Scientist: The target is a DUF4258 domain-containing protein from Sulfurovum sp.: MKFRLSSHAKDVMENRKIKENWVYEILSNPSTTLDIQENEKHLYGIINEYDNRCLKVVINPLKNLVITVYFDRKMKKKGCK

The starting antibody Fv, numbered sequentially along its heavy (H:) and light (L:) chains, is: VH: EVQLVESGAEVKKPGSSVKVSCKASGGKFSDYGITWVRQAPGQGLEWVGGFIPGFDNPNYAQKFQGRVTITADESTSTAYMELTSLTSEDTAVYYCARTDGDRIGVFYPWGQGTLVTVSS VL: DIQLTQSPSSLSASVGDRVTITCQASQDILYYLNWYQQKPGKAPNLLIYDDDELFTGVPSRFRGSGSGTDFTFTISSLQPEDIATYYCQQSFFYPFTFGQGTRLEIK

Modelled complex:
């Protein structure tokens, strides 16, 4: 299953220095998933190579599309769970 | 930096429709969403609906499903909210607000509000 | 839908007082709770987002805390310009909902 990156997600990843392989790792093996609605899920995962920060990936699973990504400081405090 | 300017006040009869516009300036319009929140006189805030970048369809509060249509025109950086089958209970100030692509559901800035009065 | 219940519905306090407003969610919303200030005849203004993050340009006397279902908004030293209605709002799940508001007046 291949997810595409939206143009917004690509811009954000460039500006925030978020690597594509981090995003695809979380897509494959998230530590936490929140099912918001049919076209919206929030996936979280720990990025070990970047100070164990918690990366949030927002997807539209009906389109296999990554909407946005950012580090979630509050979720890091909860162990990315 | 981002500013939102709404269309002027409207007086409508029961059973009619209203379409409120929200023109955005500043920032890249495609990078954020526009949401709509209303406030009846002397009452609190009620989310109507809105959309974020990357989604095909806006989300609507169930209360308005079937009567509200939210659209956007990227070429003019303008969002619209149309509400049909108006009753006096729809009398309110209708605000548009920006929702950040990263902080979905956090609203800033807000338009100045559009008073819609429904009376016979 | 997620209900938010603010307490109190209204209060009066003197300049310099510490003011506390609570917001209770009907379910766990993690930290997805925001606070707005609305002055008469004006649009709401964002003060605090994601529980305790102070929005840019907002005075440091405003503070948020809490998590889960119980959230607190505090003004450490009330100023005359803080007369307003304050709303909590959750951004965890659709539809986004607001508390009923807390009207703050100066004695």
């Amino acid at each position: 299953m291949k997810f595409r990156l939206s143009s917004h997600a690509k811009d954000v990843m460039e500006n925030r220095k978020i690597k594509e392989n981090w995003v695809y790792e979380i897509l494959s093996n998230p530590s936490t998933t929140l099912d918001i609605q049919e076209n919206e899920k929030h996936l979280y995962g720990i990025i070990n190579e970047y100070d164990n920060r918690c990366l949030k990936v927002v997807i539209n699973p009906l389109k296999n599309l990554v909407i946005t990504v950012y580090f979630d400081r509050k979720m890091k405090k909860k162990g990315c769970k | 930096e981002v500013q939102l300017v709404e269309s002027g006040a409207e007086v409508k009869k029961p059973g009619s429709s209203v379409k409120v516009s929200c023109k955005a300036s500043g920032g890249k319009f495609s990078d954020y969403g526009i949401t709509w929140v209303r406030q009846a006189p002397g009452q609190g805030l009620e989310w109507v609906g809105g959309f974020i970048p990357g989604f095909d369809n806006p989300n609507y509060a169930q209360k308005f499903q079937g009567r509200v249509t939210i659209t956007a025109d990227e070429s003019t950086s303008t969002a619209y909210m149309e509400l049909t089958s108006l009753t006096s209970e729809d009398t309110a100030v209708y605000y548009c607000a920006r929702t950040d692509g990263d902080r979905i559901g956090v609203f800033y800035p807000w338009g100045q509000g559009t008073l819609v009065t429904v009376s016979s | 839908d997620i209900q938010l219940t603010q307490s109190p519905s209204s209060l009066s306090a003197s300049v310099g007082d510490r003011v506390t407003i609570t917001c209770q969610a009907s379910q766990d919303i993690l930290y997805y709770l925001n606070w707005y200030q609305q002055k008469p005849g004006k649009a709401p203004n964002l003060l605090i987002y994601d529980d305790d993050e102070l929005f840019t340009g907002v005075p440091s006397r405003f503070r948020g805390s809490g998590s889960g279902t119980d959230f607190t908004f505090t003004i450490s030293s009330l100023q005359p310009e803080d007369i307003a209605t304050y709303y909590c709002q959750q951004s965890f799940f659709y539809p986004f909902t607001f508390g009923q508001g807390t009207r703050l007046e100066i004695k």

Colleague: Every structure and binding outcome here is a prediction, with no measurements behind it.

Scientist: I'm tempted to drop L:F92->L from the panel. Would that mean missing a better predicted binder?

Colleague: Yes, keep it; predicted binding improves, making it the current lead. Both side chains in this CDR-L3 position only graze the target's L34 and I36. Elsewhere, H:D56 settles against target K63, while H:K28 loses its salt bridge to target D11. These contacts don't clearly explain the gain.

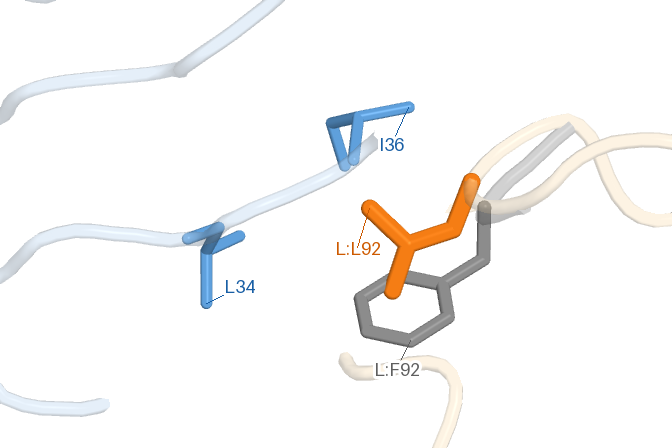
L:F92->L beside target L34 and I36, with the old side chain gray, the new one orange and target residues blue. The close-ups each come from a single predicted structure, whose polar contacts are dashed; only those that persist from model to model count as bonds in the text.

Scientist: Does the variant with H:F55->Y and L:E53->K show enhanced predicted affinity over the current lead?

Colleague: No, it is greatly diminished, so we discard both. H:F55 lies against target N39, E40, N60 and I67, and L:E53 pairs with target K74, but the variant cannot be placed reliably. Charge repulsion or an awkward tyrosine hydroxyl could be responsible.

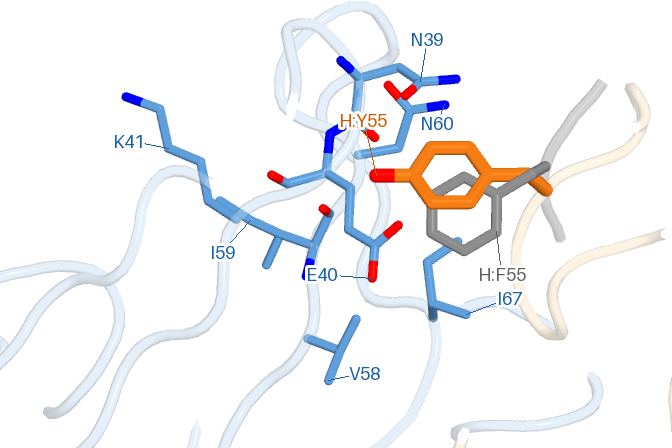
H:F55->Y laid onto the earlier design's pose, near target N39, E40, N60 and I67.

Scientist: Is modelled binding preserved with H:G101->L?

Colleague: Preserved and improved; this becomes the lead. The CDR-H3 glycine hardly reaches target H8 and T68, whereas leucine packs against both and against I67, probably filling empty space. H:G54 also gains a backbone hydrogen bond to target N60.

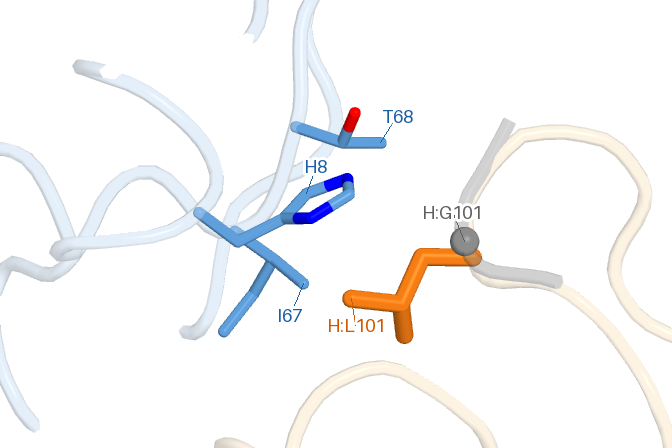
H:G101->L with target H8, I67 and T68.

Scientist: If H:P53->L and H:N59->H were the only differences from the current lead, would predicted binding stay the same?

Colleague: No, it would decrease, so neither stays. Leucine reaches target E40 and I67, where proline just brushes I67, and histidine keeps the hydrogen bond to Q37. H:I104 also meets target V58. However, H:G54 loses its bond to N60, and H:F55 leaves N39 and E40, suggesting that the pair unsettles CDR-H2.

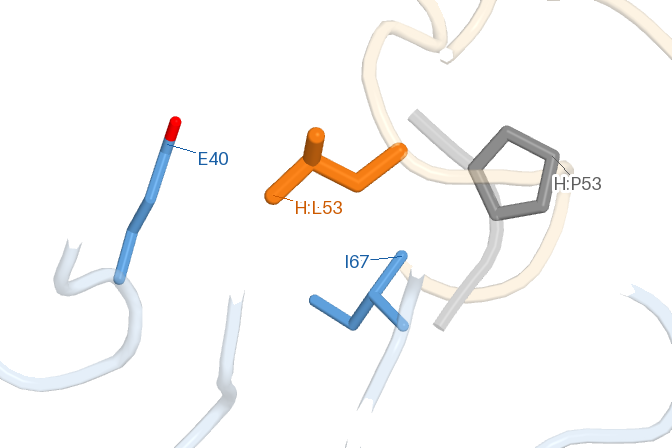
H:P53->L with target E40 and I67.

Scientist: Is the target expected to be bound less tightly after H:P53->A and L:E53->D?

Colleague: No, about equally tightly, and the lead stands. Alanine, like proline, scarcely meets target I67. Aspartate gives up glutamate's packing on target K74 but forms salt bridges to both R73 and K74. The H:K28 bridge to target D11 also returns, with no net benefit.

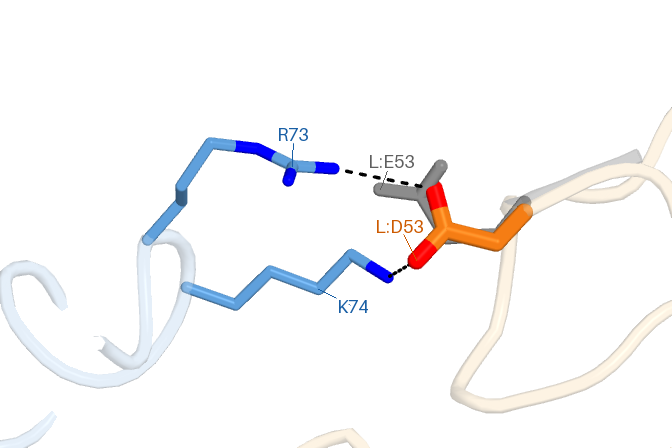
L:E53->D with target R73 and K74.

Scientist: Compared with the current lead, do H:I34->Y and H:F55->I improve predicted binding?

Colleague: Yes, it improves, and both carry forward. H:34 makes no stable target contact before or after, and H:I55 touches the same N39, E40, N60 and I67 as phenylalanine. H:D31 gains a hydrogen bond to target H8, while H:N59 loses one to Q37. Isoleucine may fit better, or tyrosine may support the loops, but neither is tested alone.

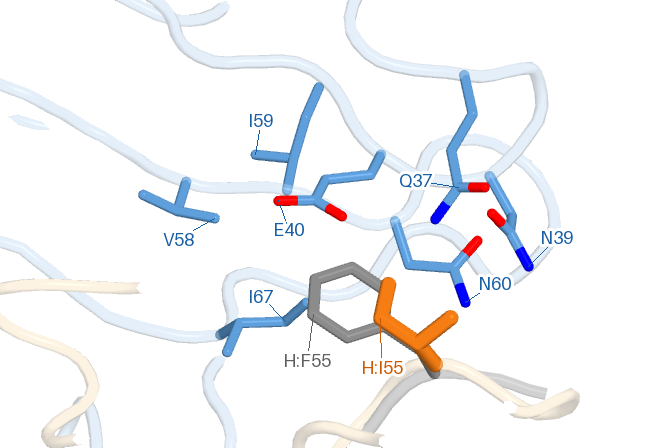
H:F55->I among target residues including N39, E40, N60 and I67.

Scientist: Would dropping L:Y31->M from the panel mean missing a better binder?

Colleague: No, it is predicted to bind about the same, so tyrosine stays. Methionine keeps the CDR-L1 packing on target K74 and M75 but loses all contact with D72, including a hydrogen bond. L:Y32 also loses its bond to target K56. The packing apparently matters more than those bonds.

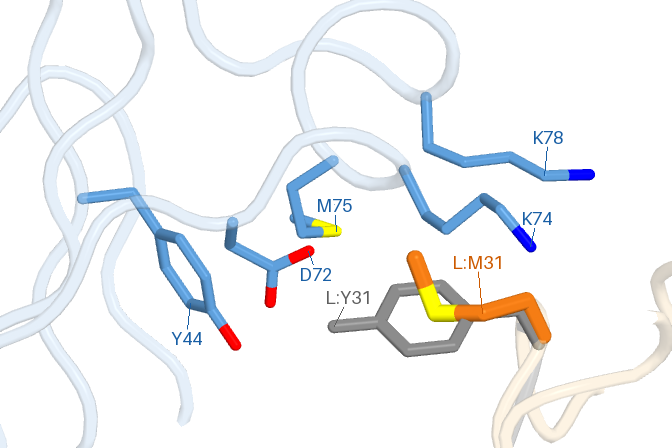
L:Y31->M near target D72, K74 and M75.

Scientist: Does L:E53->D alone enhance predicted affinity?

Colleague: No, it is comparable, and we keep glutamate. The shorter acid again trades packing on target K74 for an extra salt bridge to R73. Either acid seems to suit this positive patch.

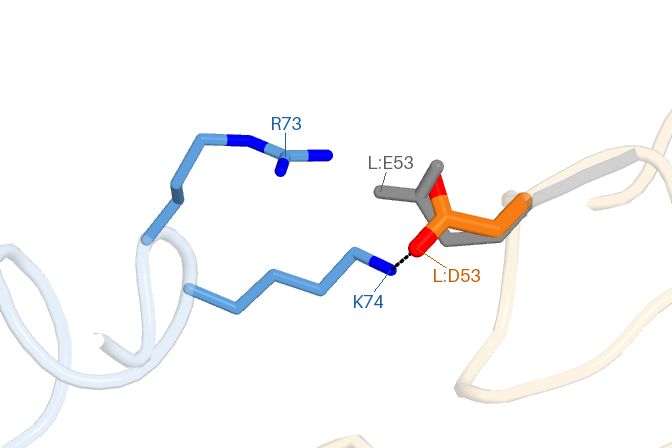
L:E53->D beside target R73 and K74.

Scientist: Is predicted binding preserved with H:D56->M and H:N57->D?

Colleague: Preserved and improved, giving a new lead. The salt bridge to target K63 passes from H:D56 to H:D57, which also makes a backbone hydrogen bond to N39, a residue the asparagine only skims. Methionine packs on N39 and E40. H:I55 leaves N39, reaches L65 and takes over H:G54's backbone bond to N60. H:N59 gains a bond to N39, though H:D31 loses its bond to H8. Together, the mutations appear to add packing while keeping the charge pair.

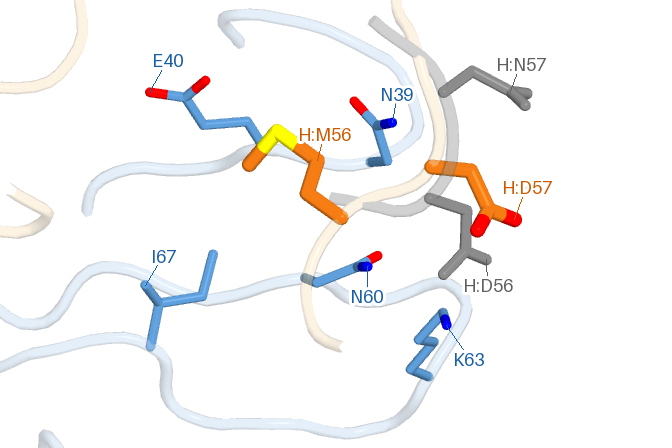
H:D56->M and H:N57->D near target N39, E40 and K63.

Scientist: With L:Y94->F as the only difference, would computed binding remain the same?

Colleague: No, it would decrease, so tyrosine stays. Phenylalanine still rests on target I36 and Q37 but loses both the packing and the hydrogen bond with E40. Since only the hydroxyl is removed, that group probably matters.

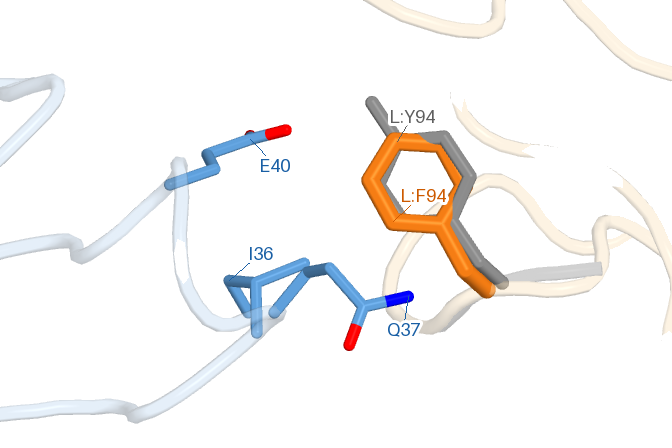
L:Y94->F with target I36, Q37 and E40.

Scientist: Will the target be held less tightly in the predictions after H:I55->L and L:Y32->E?

Colleague: Yes, far less tightly, and we reject the pair. Glutamate loses tyrosine's hydrogen bonds to target Y44 and K56, hardly touching K56 despite its opposite charge. Leucine shifts from N60 and L65 toward N39 and E40, while H:M56 loses its packing there and H:D57 its bond to N39. New polar contacts from H:K28, H:D31 and H:G54 evidently don't compensate. Either mutation could be the main cause.

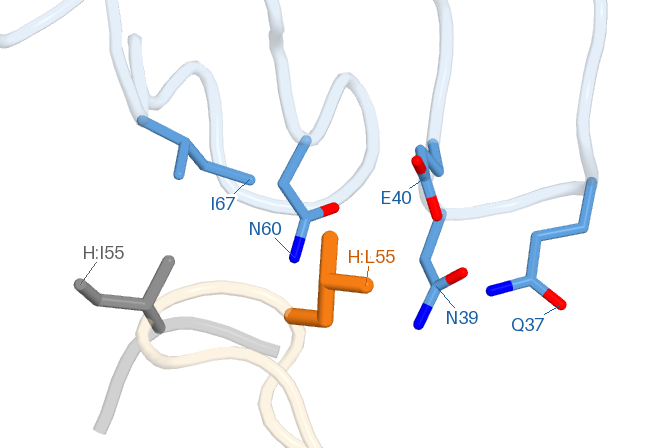
H:I55->L near target N39, E40, N60 and I67, with the old binder laid onto the new pose.

Scientist: Against the current lead, does the version with L:Y32->I and L:Y94->V have improved predicted binding?

Colleague: No, it declines, and the lead is unchanged. Isoleucine makes no lasting target contact, forfeiting the bonds to Y44 and K56. Valine keeps Q37 but loses I36 and E40. Although H:M56 gains packing on I67, these shorter, nonpolar side chains seem unable to replace the tyrosines.

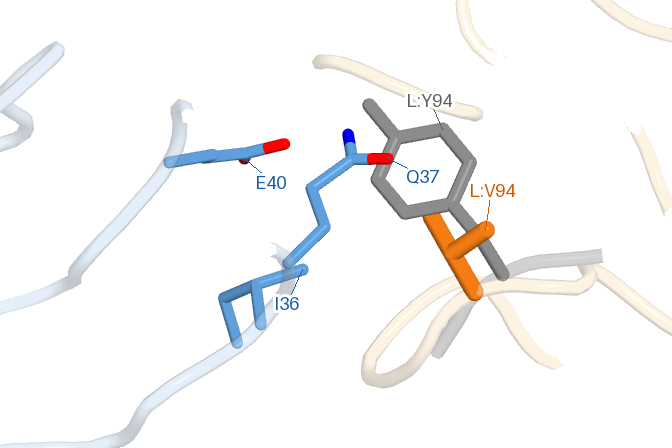
L:Y94->V with target I36, Q37 and E40.

Scientist: I'm inclined to leave out L:Y94->N. Would I miss a better binder?

Colleague: No, drop it; predicted binding declines. Asparagine packs on target Q37 and hydrogen-bonds to it, but loses I36 and E40. Polarity alone seems insufficient without tyrosine's reach.

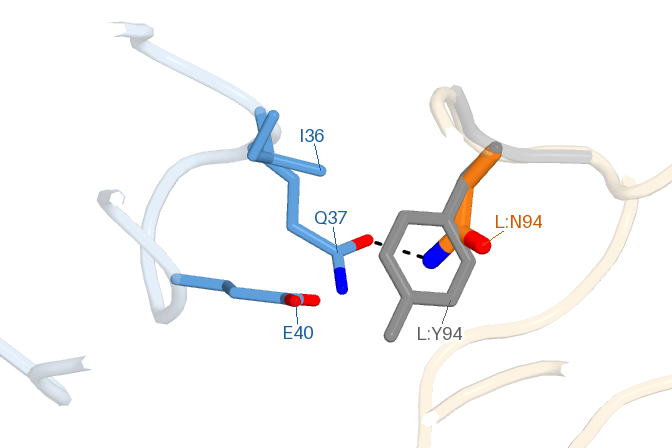
L:Y94->N beside target I36, Q37 and E40.

Scientist: Does L:Y31->P show enhanced modelled affinity?

Colleague: No, diminished, so it goes. Proline keeps only target K74, losing D72 and M75. L:Y32 picks up a bond to D72, while H:N59 loses one to N39. Because methionine is tolerated without D72, the likelier costs are the lost M75 packing or proline's constraint on the backbone.

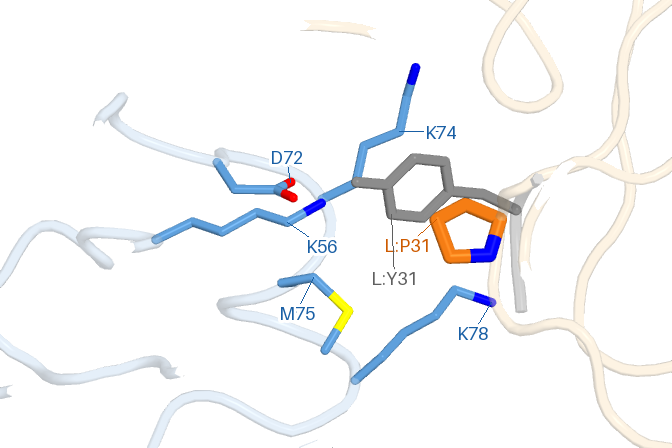
L:Y31->P near target D72, K74 and M75.

Scientist: Is predicted binding preserved with H:I55->V and H:D102->S?

Colleague: No, it's reduced, and neither is kept. Valine retains isoleucine's contacts with target N60, L65 and I67. Serine keeps the hydrogen bonds to H8 and T68 but loses the salt bridge to R16 and the packing and backbone bond with Y70. H:D57 also loses its bond to N39. Removing the aspartate is the likelier cause, though it isn't isolated.

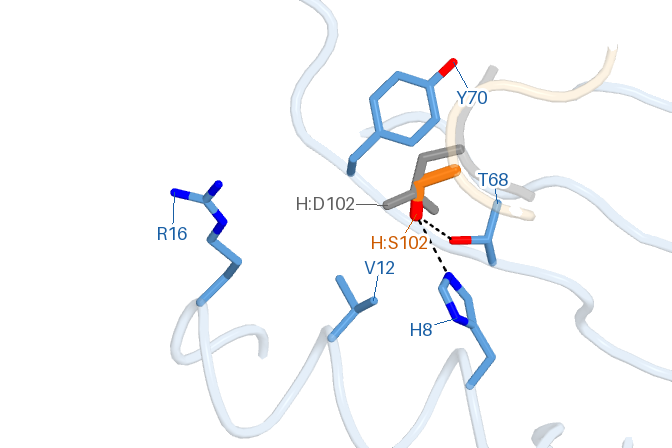
H:D102->S near target H8, R16, T68 and Y70.

Scientist: If only L:L30->F differed from the current lead, would predicted binding remain the same?

Colleague: Yes, about the same, so leucine stays. Phenylalanine keeps the packing on target K78 and adds M75, and L:D28 gains a salt bridge to K78. The contacts don't explain why these additions bring no advantage.

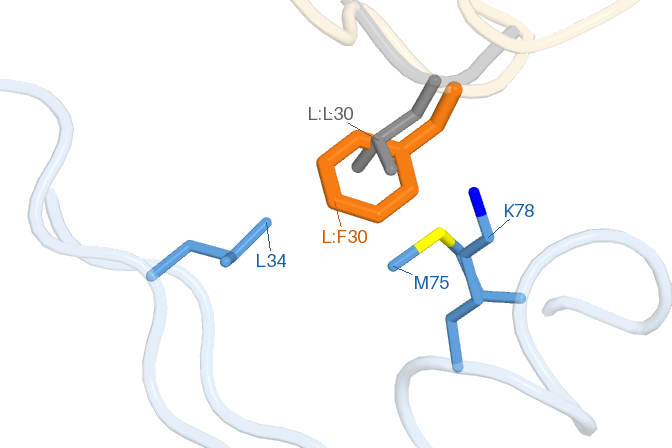
L:L30->F with target L34, M75 and K78.

Scientist: Which design comes out best overall?

Colleague: The lead from step nine, carrying L:F92->L, H:G101->L, H:I34->Y, H:F55->I, H:D56->M and H:N57->D. It has a confidently modelled interface and is predicted to bind far better than the start: VH: EVQLVESGAEVKKPGSSVKVSCKASGGKFSDYGYTWVRQAPGQGLEWVGGFIPGIMDPNYAQKFQGRVTITADESTSTAYMELTSLTSEDTAVYYCARTDLDRIGVFYPWGQGTLVTVSS VL: DIQLTQSPSSLSASVGDRVTITCQASQDILYYLNWYQQKPGKAPNLLIYDDDELFTGVPSRFRGSGSGTDFTFTISSLQPEDIATYYCQQSLFYPFTFGQGTRLEIK

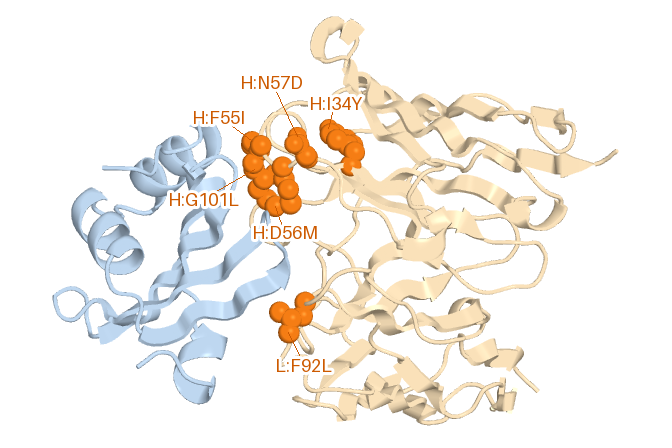
The final complex, with the target pale blue, the binder pale orange and side chains that differ from the start as orange spheres.

Scientist: What does this target want from a binder?

Colleague: The predictions favor hydrophobic packing on its strands: leucine at H:101 against H8 and I67, and leucine at L:92 beside L:F93 on I36. Isoleucine at H:55 on L65 and I67 and methionine at H:56 on N39 and E40 also feature, though each arrives with another mutation.

The favored design sets acids against the target's positive residues: H:D102 at R16, H:D57 at K63, and L:D52 and either acid at L:53 at K74. Tyrosine is preferred at L:94, reaching E40, and probably at L:32, bonding to Y44 and K56. L:31 accepts tyrosine or methionine lying across K74 and M75.

The predictions argue against proline at L:31 and against losing the hydroxyl or reach of L:Y94. Less certainly, since the evidence comes from paired mutations, they discourage replacing L:Y32, neutralizing H:D102, reversing the charge at L:53, and putting leucine at H:53 or tyrosine or leucine at H:55.